Target, a bacterial YfcL family protein: MQIERAENLLQWLLSEEDCENDDRRFYCSYLIAHTSLAMSDSVSDSNFFSTMAQSLLETLDKDKLSDQDKTGINSLWLEACDL

Starting antibody, heavy-chain and light-chain variable domains: VH: EVQLVESGGGLVQPGGSLRLSCAASGFTFKYARIHWVRQSPGKGLEWVARILPLVSSSRYADSVKGRFTISADTSKNTAYLQMNSLRAEDTAIYYCSRASVGRGMALGYWGQGTLVTVSS VL: DIQMTQSPILLSASVGDRVTITCRASQDVRSALAWYQQRTNGSPRLLIYSASSLQSGVPSRFSGSRSGTDFTLTISSLQPEDEADYYCQQYFSSIYTFGAGTKVEIK

The site is mostly helical. It offers nonpolar side chains such as Leu10, Leu14, Phe26, Ala33 and Leu37, alongside charged ones including Glu17, Asp23, Arg25 and Asp69. Residues are numbered sequentially along each chain, without an antibody numbering scheme. Every structure and binding effect here is computed, not measured. Each variant is built from and compared with the reference, the best design so far.

Do heavy-chain Arg33 to Lys and Leu54 to Ile, with light-chain Phe92 to Leu, make a better or a worse binder? A far worse one, by prediction, with no reliable pose. In the reference, Leu54 rests against target Glu7 and Met39, Phe92 meets target Phe26, and Arg33 only grazes target Ile32. Losing the aromatic pairing may matter, but the three effects cannot be separated.

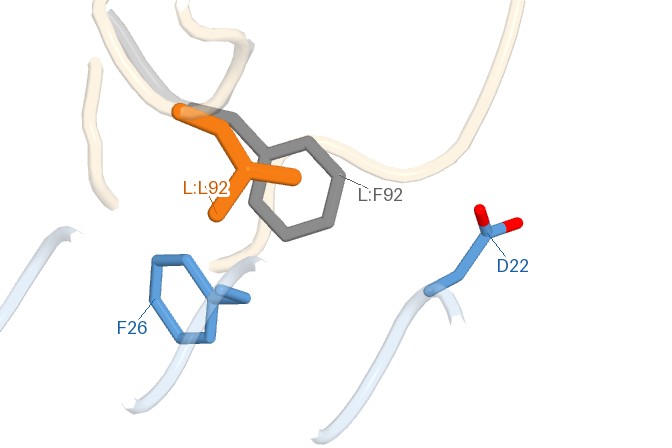
Light-chain Phe92 to Leu, overlaid on the earlier pose near target Asp22 and Phe26, with the old side chain gray, the new orange and target residues blue. Dashes in these pictures mark polar contacts in a single prediction; a bond that most other predictions lack is treated as absent in the text.

What is the verdict on heavy-chain Arg33 to Phe and Gly102 to His, with light-chain Ala32 to Phe? Beneficial in the model, and this becomes the reference. All three positions previously only brushed the target. Now Phe33 in CDR-H1 lies against target Ile32, Ala33 and Ser36, His102 in CDR-H3 against target Leu37, and Phe32 in CDR-L1 against target Phe26. Rings plausibly cover these largely nonpolar surfaces better than a charged or tiny side chain.

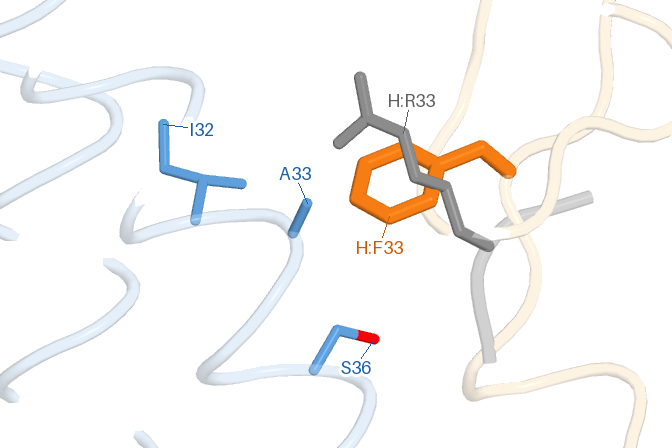
Heavy-chain Arg33 to Phe beside target Ile32, Ala33 and Ser36.

What happens to binding with heavy-chain His102 to Ser, plus light-chain Arg30 to Gly and Tyr91 to His? It is predicted to deteriorate sharply, and no dependable pose emerges. Glycine cannot make Arg30's salt bridges to target Asp23 and Asp69, and serine offers target Leu37 less surface than His102 does. Tyr91 has no stable contact to lose.

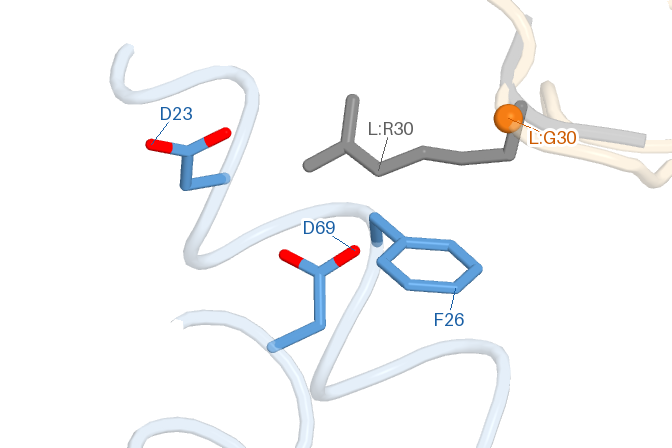
Light-chain Arg30 to Gly beside target Asp23, Phe26 and Asp69.

Is the effect on affinity of heavy-chain Leu54 to Val and Ala99 to Met, with light-chain Phe92 to Tyr, positive, negative or null? Positive, as computed, so all three are kept. Tyr92 in CDR-L3 retains the contact with target Phe26, and its hydroxyl allows a hydrogen bond to target Asp23. Met99 reaches target Ala33, beyond alanine's range. These gains may outweigh the shorter Val54 leaving target Met39.

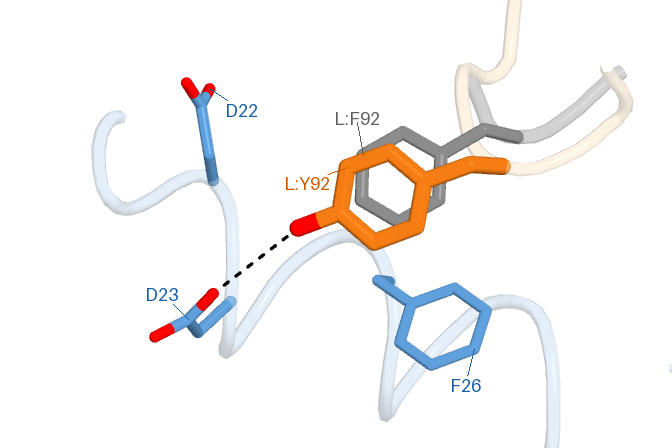
Light-chain Phe92 to Tyr beside target Asp22, Asp23 and Phe26.

Would a variant with heavy-chain Tyr31 to Gln, plus light-chain Arg30 to Pro and Ser50 to Asp, lose grip? Yes, its predicted grip loosens greatly, leaving the pose uncertain. Tyr31's ring against target Met39 and Ser40 is gone, as are Arg30's salt bridges. Ser50 sits near target Asp63, where another acid could be repelled.

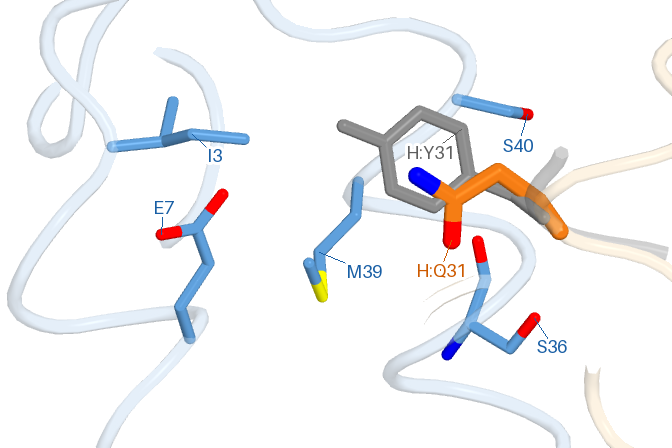
Heavy-chain Tyr31 to Gln near target Ser36, Met39 and Ser40.

Is the binder better or worse with heavy-chain Tyr31 to Arg and light-chain Ser52 to Leu? Much worse in the model, which cannot place it confidently. In the reference, Ser52 in CDR-L2 only skims target Lys64, whereas Tyr31 covers target Met39 and Ser40 and bonds through its backbone to target Ser36. A flexible, charged replacement for that ring is the likelier cause.

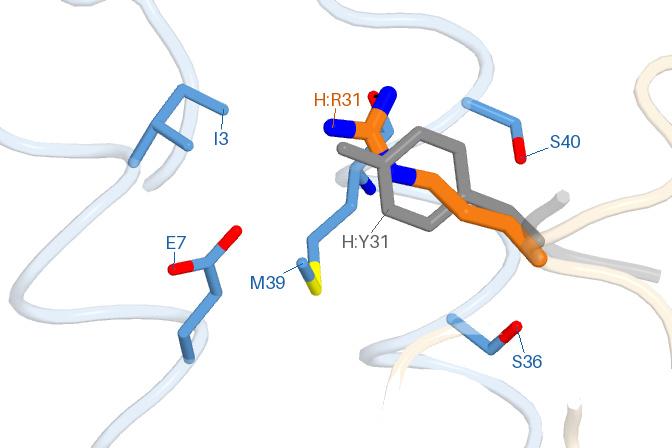
Heavy-chain Tyr31 to Arg near target Ser36, Met39 and Ser40.

What is the verdict on heavy-chain Gly104 to Leu, with light-chain Arg30 to Tyr and Phe32 to Ile? Strongly detrimental, by prediction, without a trustworthy pose. The variant removes the charge facing target Asp23 and Asp69, and the ring now touching target Phe26, Tyr30 and Leu65. Leucine may also crowd CDR-H3 near target Asp63.

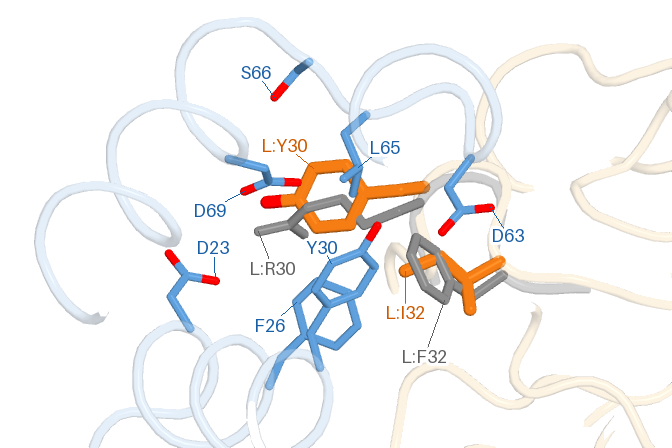
Light-chain Phe32 to Ile and Arg30 to Tyr, overlaid on the earlier pose near target Asp23, Phe26, Tyr30 and Asp69.

How does binding respond to heavy-chain Tyr31 to Met and Gly104 to Pro, with light-chain Ser52 to Trp? The modelled binding deteriorates severely. Met31 still meets target Met39 and Ser40, and Trp52 leans on target Lys64, but the backbone bond to target Ser36 disappears. Heavy-chain Phe33 and Val101 both leave target Ala33, suggesting a wider shift, perhaps from proline constraining CDR-H3.

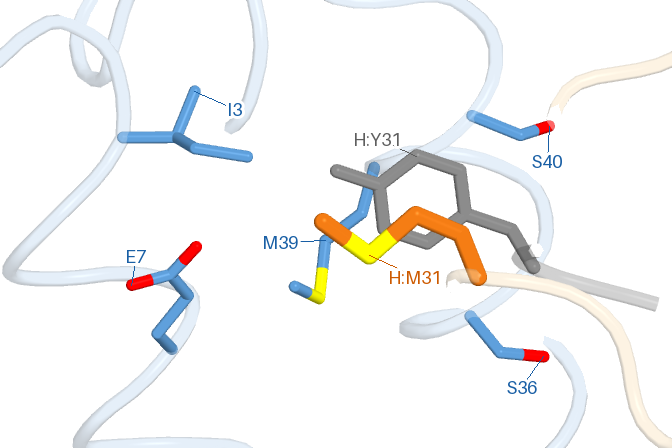
Heavy-chain Tyr31 to Met near target Ser36, Met39 and Ser40.

What effect do heavy-chain Val55 to Gln and light-chain Phe32 to Tyr have on affinity? About null, as predicted, and the reference stands. Gln55 in CDR-H2 stays on target Leu14 while exchanging Gln11 for Leu10. Tyr32 gains a hydrogen bond to target Asp69 but leaves target Tyr30. The trades appear to cancel.

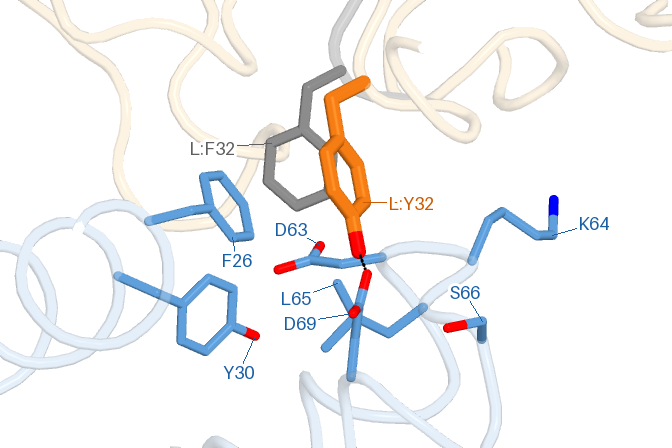
Light-chain Phe32 to Tyr near target Phe26, Tyr30, Leu65 and Asp69.

Would heavy-chain Val54 to Ile, with light-chain Ser31 to Met and Phe32 to Leu, loosen the grip? No, the computed grip stays about the same, and none is kept. Ile54, like valine, hardly reaches target Leu10, while Met31 makes fuller contact with target Lys64. Leu32 keeps target Phe26 but drops Tyr30 and Leu65, so a ring seems optional here.

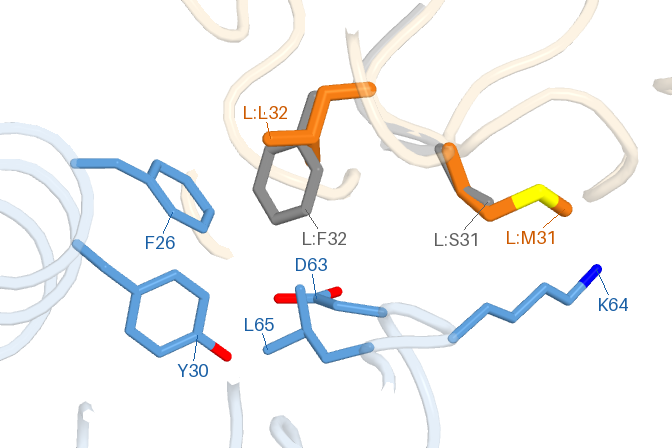
Light-chain Phe32 to Leu and Ser31 to Met near target Phe26, Tyr30, Lys64 and Leu65.

Do heavy-chain Thr28 to Asn and Ser57 to Asn give a better or a worse binder? A better one, by prediction, and it becomes the reference. Asn28 in CDR-H1 touches target Ser40 and Asn57 in CDR-H2 touches target Leu14, just as their predecessors do. Light-chain Tyr92 even loses its bond to target Asp23, so the contacts leave this gain unexplained.

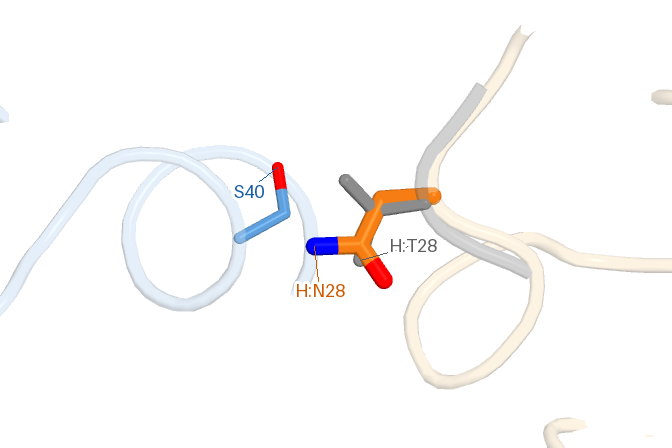
Heavy-chain Thr28 to Asn beside target Ser40.

What is the verdict on heavy-chain Tyr31 to Arg and Arg59 to Tyr, with light-chain Ser52 to Ala? Highly detrimental in the model, with no settled pose. Tyr31's ring is again removed, and a neutral tyrosine cannot replace the salt bridges from Arg59 in CDR-H2 to target Glu17 and Asp18. Ser52 has only a marginal contact with target Lys64 at stake.

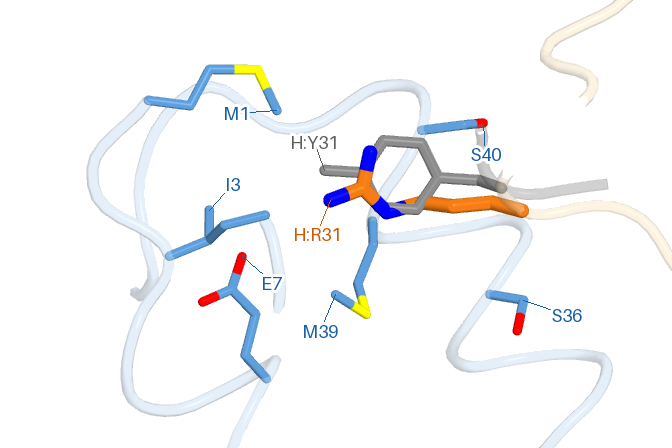
Heavy-chain Tyr31 to Arg near target Glu7, Ser36, Met39 and Ser40.

What happens to binding with heavy-chain Met105 to Phe, plus light-chain Phe32 to Met and Ser94 to Tyr? It is predicted to improve, and all three carry forward. Phe105 in CDR-H3 adds target His34 to methionine's contacts with target Tyr30 and Ala33. Where serine scarcely reaches target Arg25, Tyr94 in CDR-L3 lies against it and Glu17 and hydrogen-bonds to Asp18. Met32 keeps target Phe26. The broader reach of the two new rings is a plausible reason.

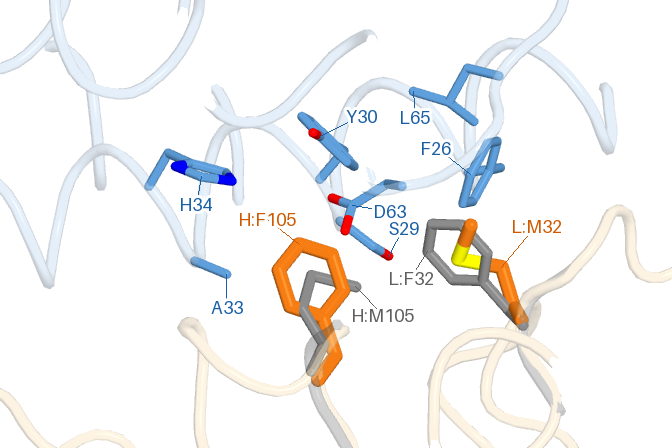
Heavy-chain Met105 to Phe and light-chain Phe32 to Met near target Phe26, Tyr30, Ala33 and His34.

Is the effect of heavy-chain Asn57 to Val and light-chain Arg30 to Phe positive, negative or null? Strongly negative for predicted affinity. Phe30 finds target Leu65 and Ser66 but forfeits the salt bridges to target Asp23 and Asp69, and Val57 loses target Leu14. Nonpolar contact seems a poor substitute for charge beside these acids, though either change could contribute.

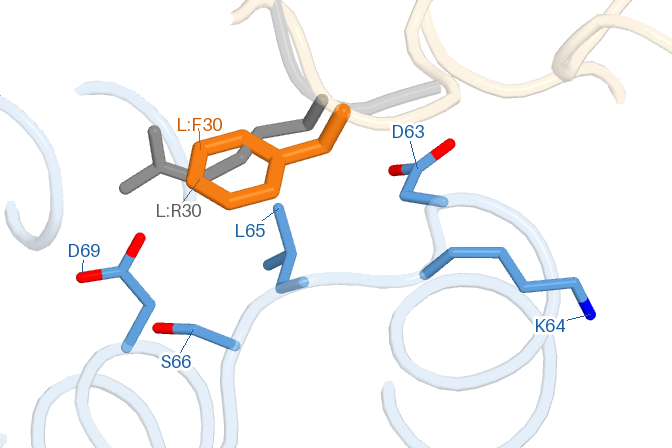
Light-chain Arg30 to Phe near target Leu65, Ser66 and Asp69, with the old binder overlaid on the new pose.

Would heavy-chain Leu52 to Tyr, with light-chain Arg30 to Glu and Ser53 to Gly, cost the binder its grip? Yes, the modelled grip loosens drastically, and no convincing pose remains. Glutamate puts a negative charge where arginine pairs with two target aspartates. Tyrosine may not fit Leu52's place between target Leu10 and Ser36, and glycine lacks the hydroxyl of Ser53, which bonds to target Lys64.

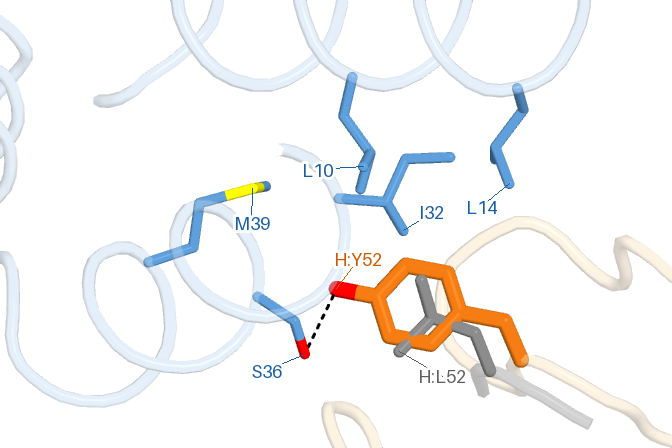
Heavy-chain Leu52 to Tyr near target Leu10, Leu14 and Ser36.

Do light-chain Tyr91 to Ser and Tyr92 to Asp make a better or a worse binder? A better one, as computed, and this is the new reference. Position 91 has no lasting target contact either way. Asp92 gives up tyrosine's contacts with target Asp22, Asp23 and Phe26 for a salt bridge and a backbone hydrogen bond to target Arg25. That pairing may explain the gain, despite light-chain Arg30 now sitting near the same positive charge.

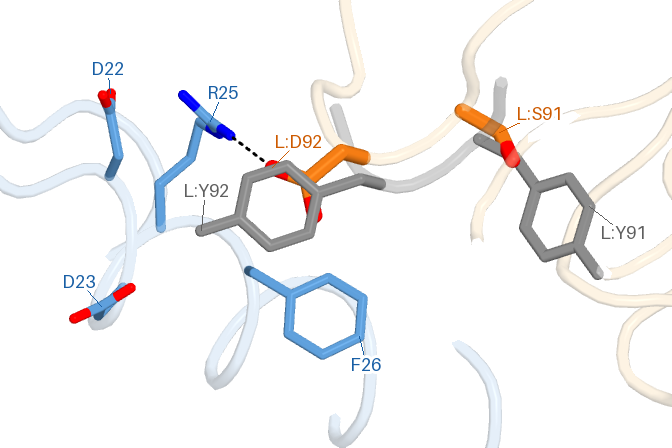
Light-chain Tyr92 to Asp and Tyr91 to Ser near target Asp22, Asp23, Arg25 and Phe26.

What is the verdict on heavy-chain Leu52 to Ser, with light-chain Arg30 to Gly and Ser53 to Tyr? Very detrimental, by prediction. Gly30 and Tyr53 hold no persistent contact, so the salt bridges and the bond to target Lys64 vanish. The small heavy-chain Ser52 only brushes target Leu10. Any relief of repulsion from target Arg25 apparently falls short of these losses.

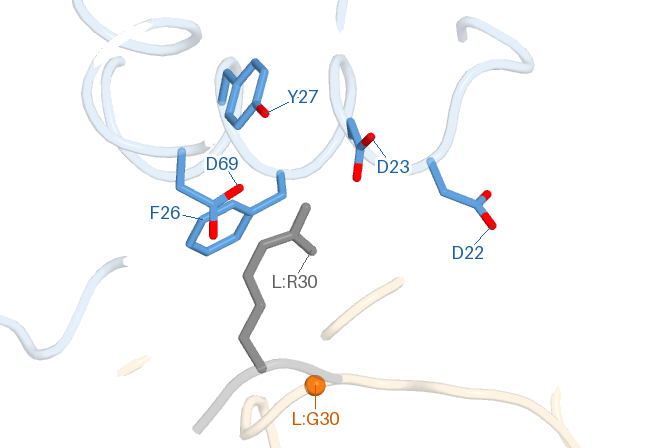
Light-chain Arg30 to Gly near target Asp23, Phe26 and Asp69.

How does binding fare with heavy-chain Arg50 to Trp and Arg59 to Val, plus light-chain Ser93 to Asn? It is expected to deteriorate, so the reference stays. Val59 loses arginine's salt bridge to target Glu17 and its bond to the backbone of target Leu14. Trp50 loses an already faint contact, and Asn93 leaves target Arg25. Removing both positive charges near Glu17 plausibly contributes.

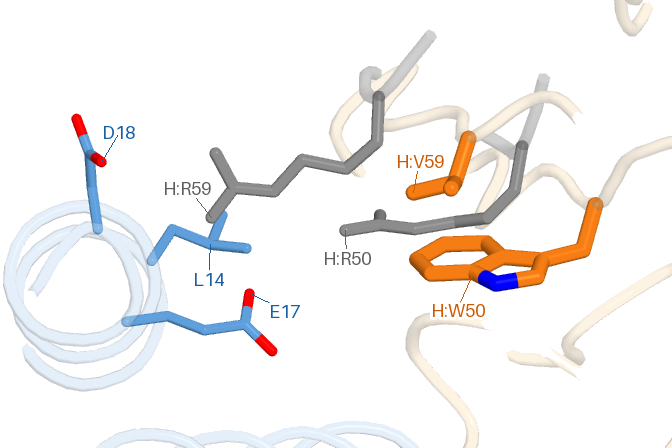
Heavy-chain Arg59 to Val and Arg50 to Trp near target Leu14, Glu17 and Asp18.

The best design overall is the variant that introduces light-chain Ser91 and Asp92, predicted to bind far better than the start and with a confidently modelled interface. It also inherits heavy-chain Asn28, Phe33, Val54, Asn57, Met99, His102 and Phe105, and light-chain Met32 and Tyr94.

Its sequence: VH: EVQLVESGGGLVQPGGSLRLSCAASGFNFKYAFIHWVRQSPGKGLEWVARILPVVSNSRYADSVKGRFTISADTSKNTAYLQMNSLRAEDTAIYYCSRMSVHRGFALGYWGQGTLVTVSS VL: DIQMTQSPILLSASVGDRVTITCRASQDVRSMLAWYQQRTNGSPRLLIYSASSLQSGVPSRFSGSRSGTDFTLTISSLQPEDEADYYCQQSDSYIYTFGAGTKVEIK

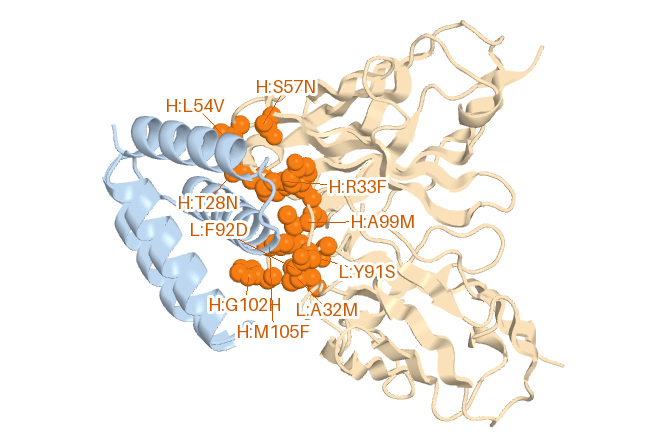
The final complex, with the target pale blue, the binder pale orange and side chains that differ from the start as orange spheres.

For this target, the predictions favor a nonpolar center flanked by matched charges. The center takes heavy-chain rings: Tyr31 on target Met39 and Ser40, Phe33 on Ile32, Ala33 and Ser36, His102 on Leu37, and Phe105 on Ser29, Tyr30 and Ala33. Target Phe26 suits a sizeable, mostly nonpolar side chain at light-chain position 32, aromatic or not. On the flanks, the predictions favor light-chain Arg30 for target Asp23 and Asp69, heavy-chain Arg59 for target Glu17, light-chain Asp92 and Tyr94 beside target Arg25, and light-chain serines at 52 and 53 near target Lys64.

Above all, they argue against replacing light-chain Arg30 or heavy-chain Tyr31, since every variant that does so has far worse predicted binding. Removing heavy-chain Arg59 also looks unfavorable. Because changes always come in groups here, each single-position preference remains an inference.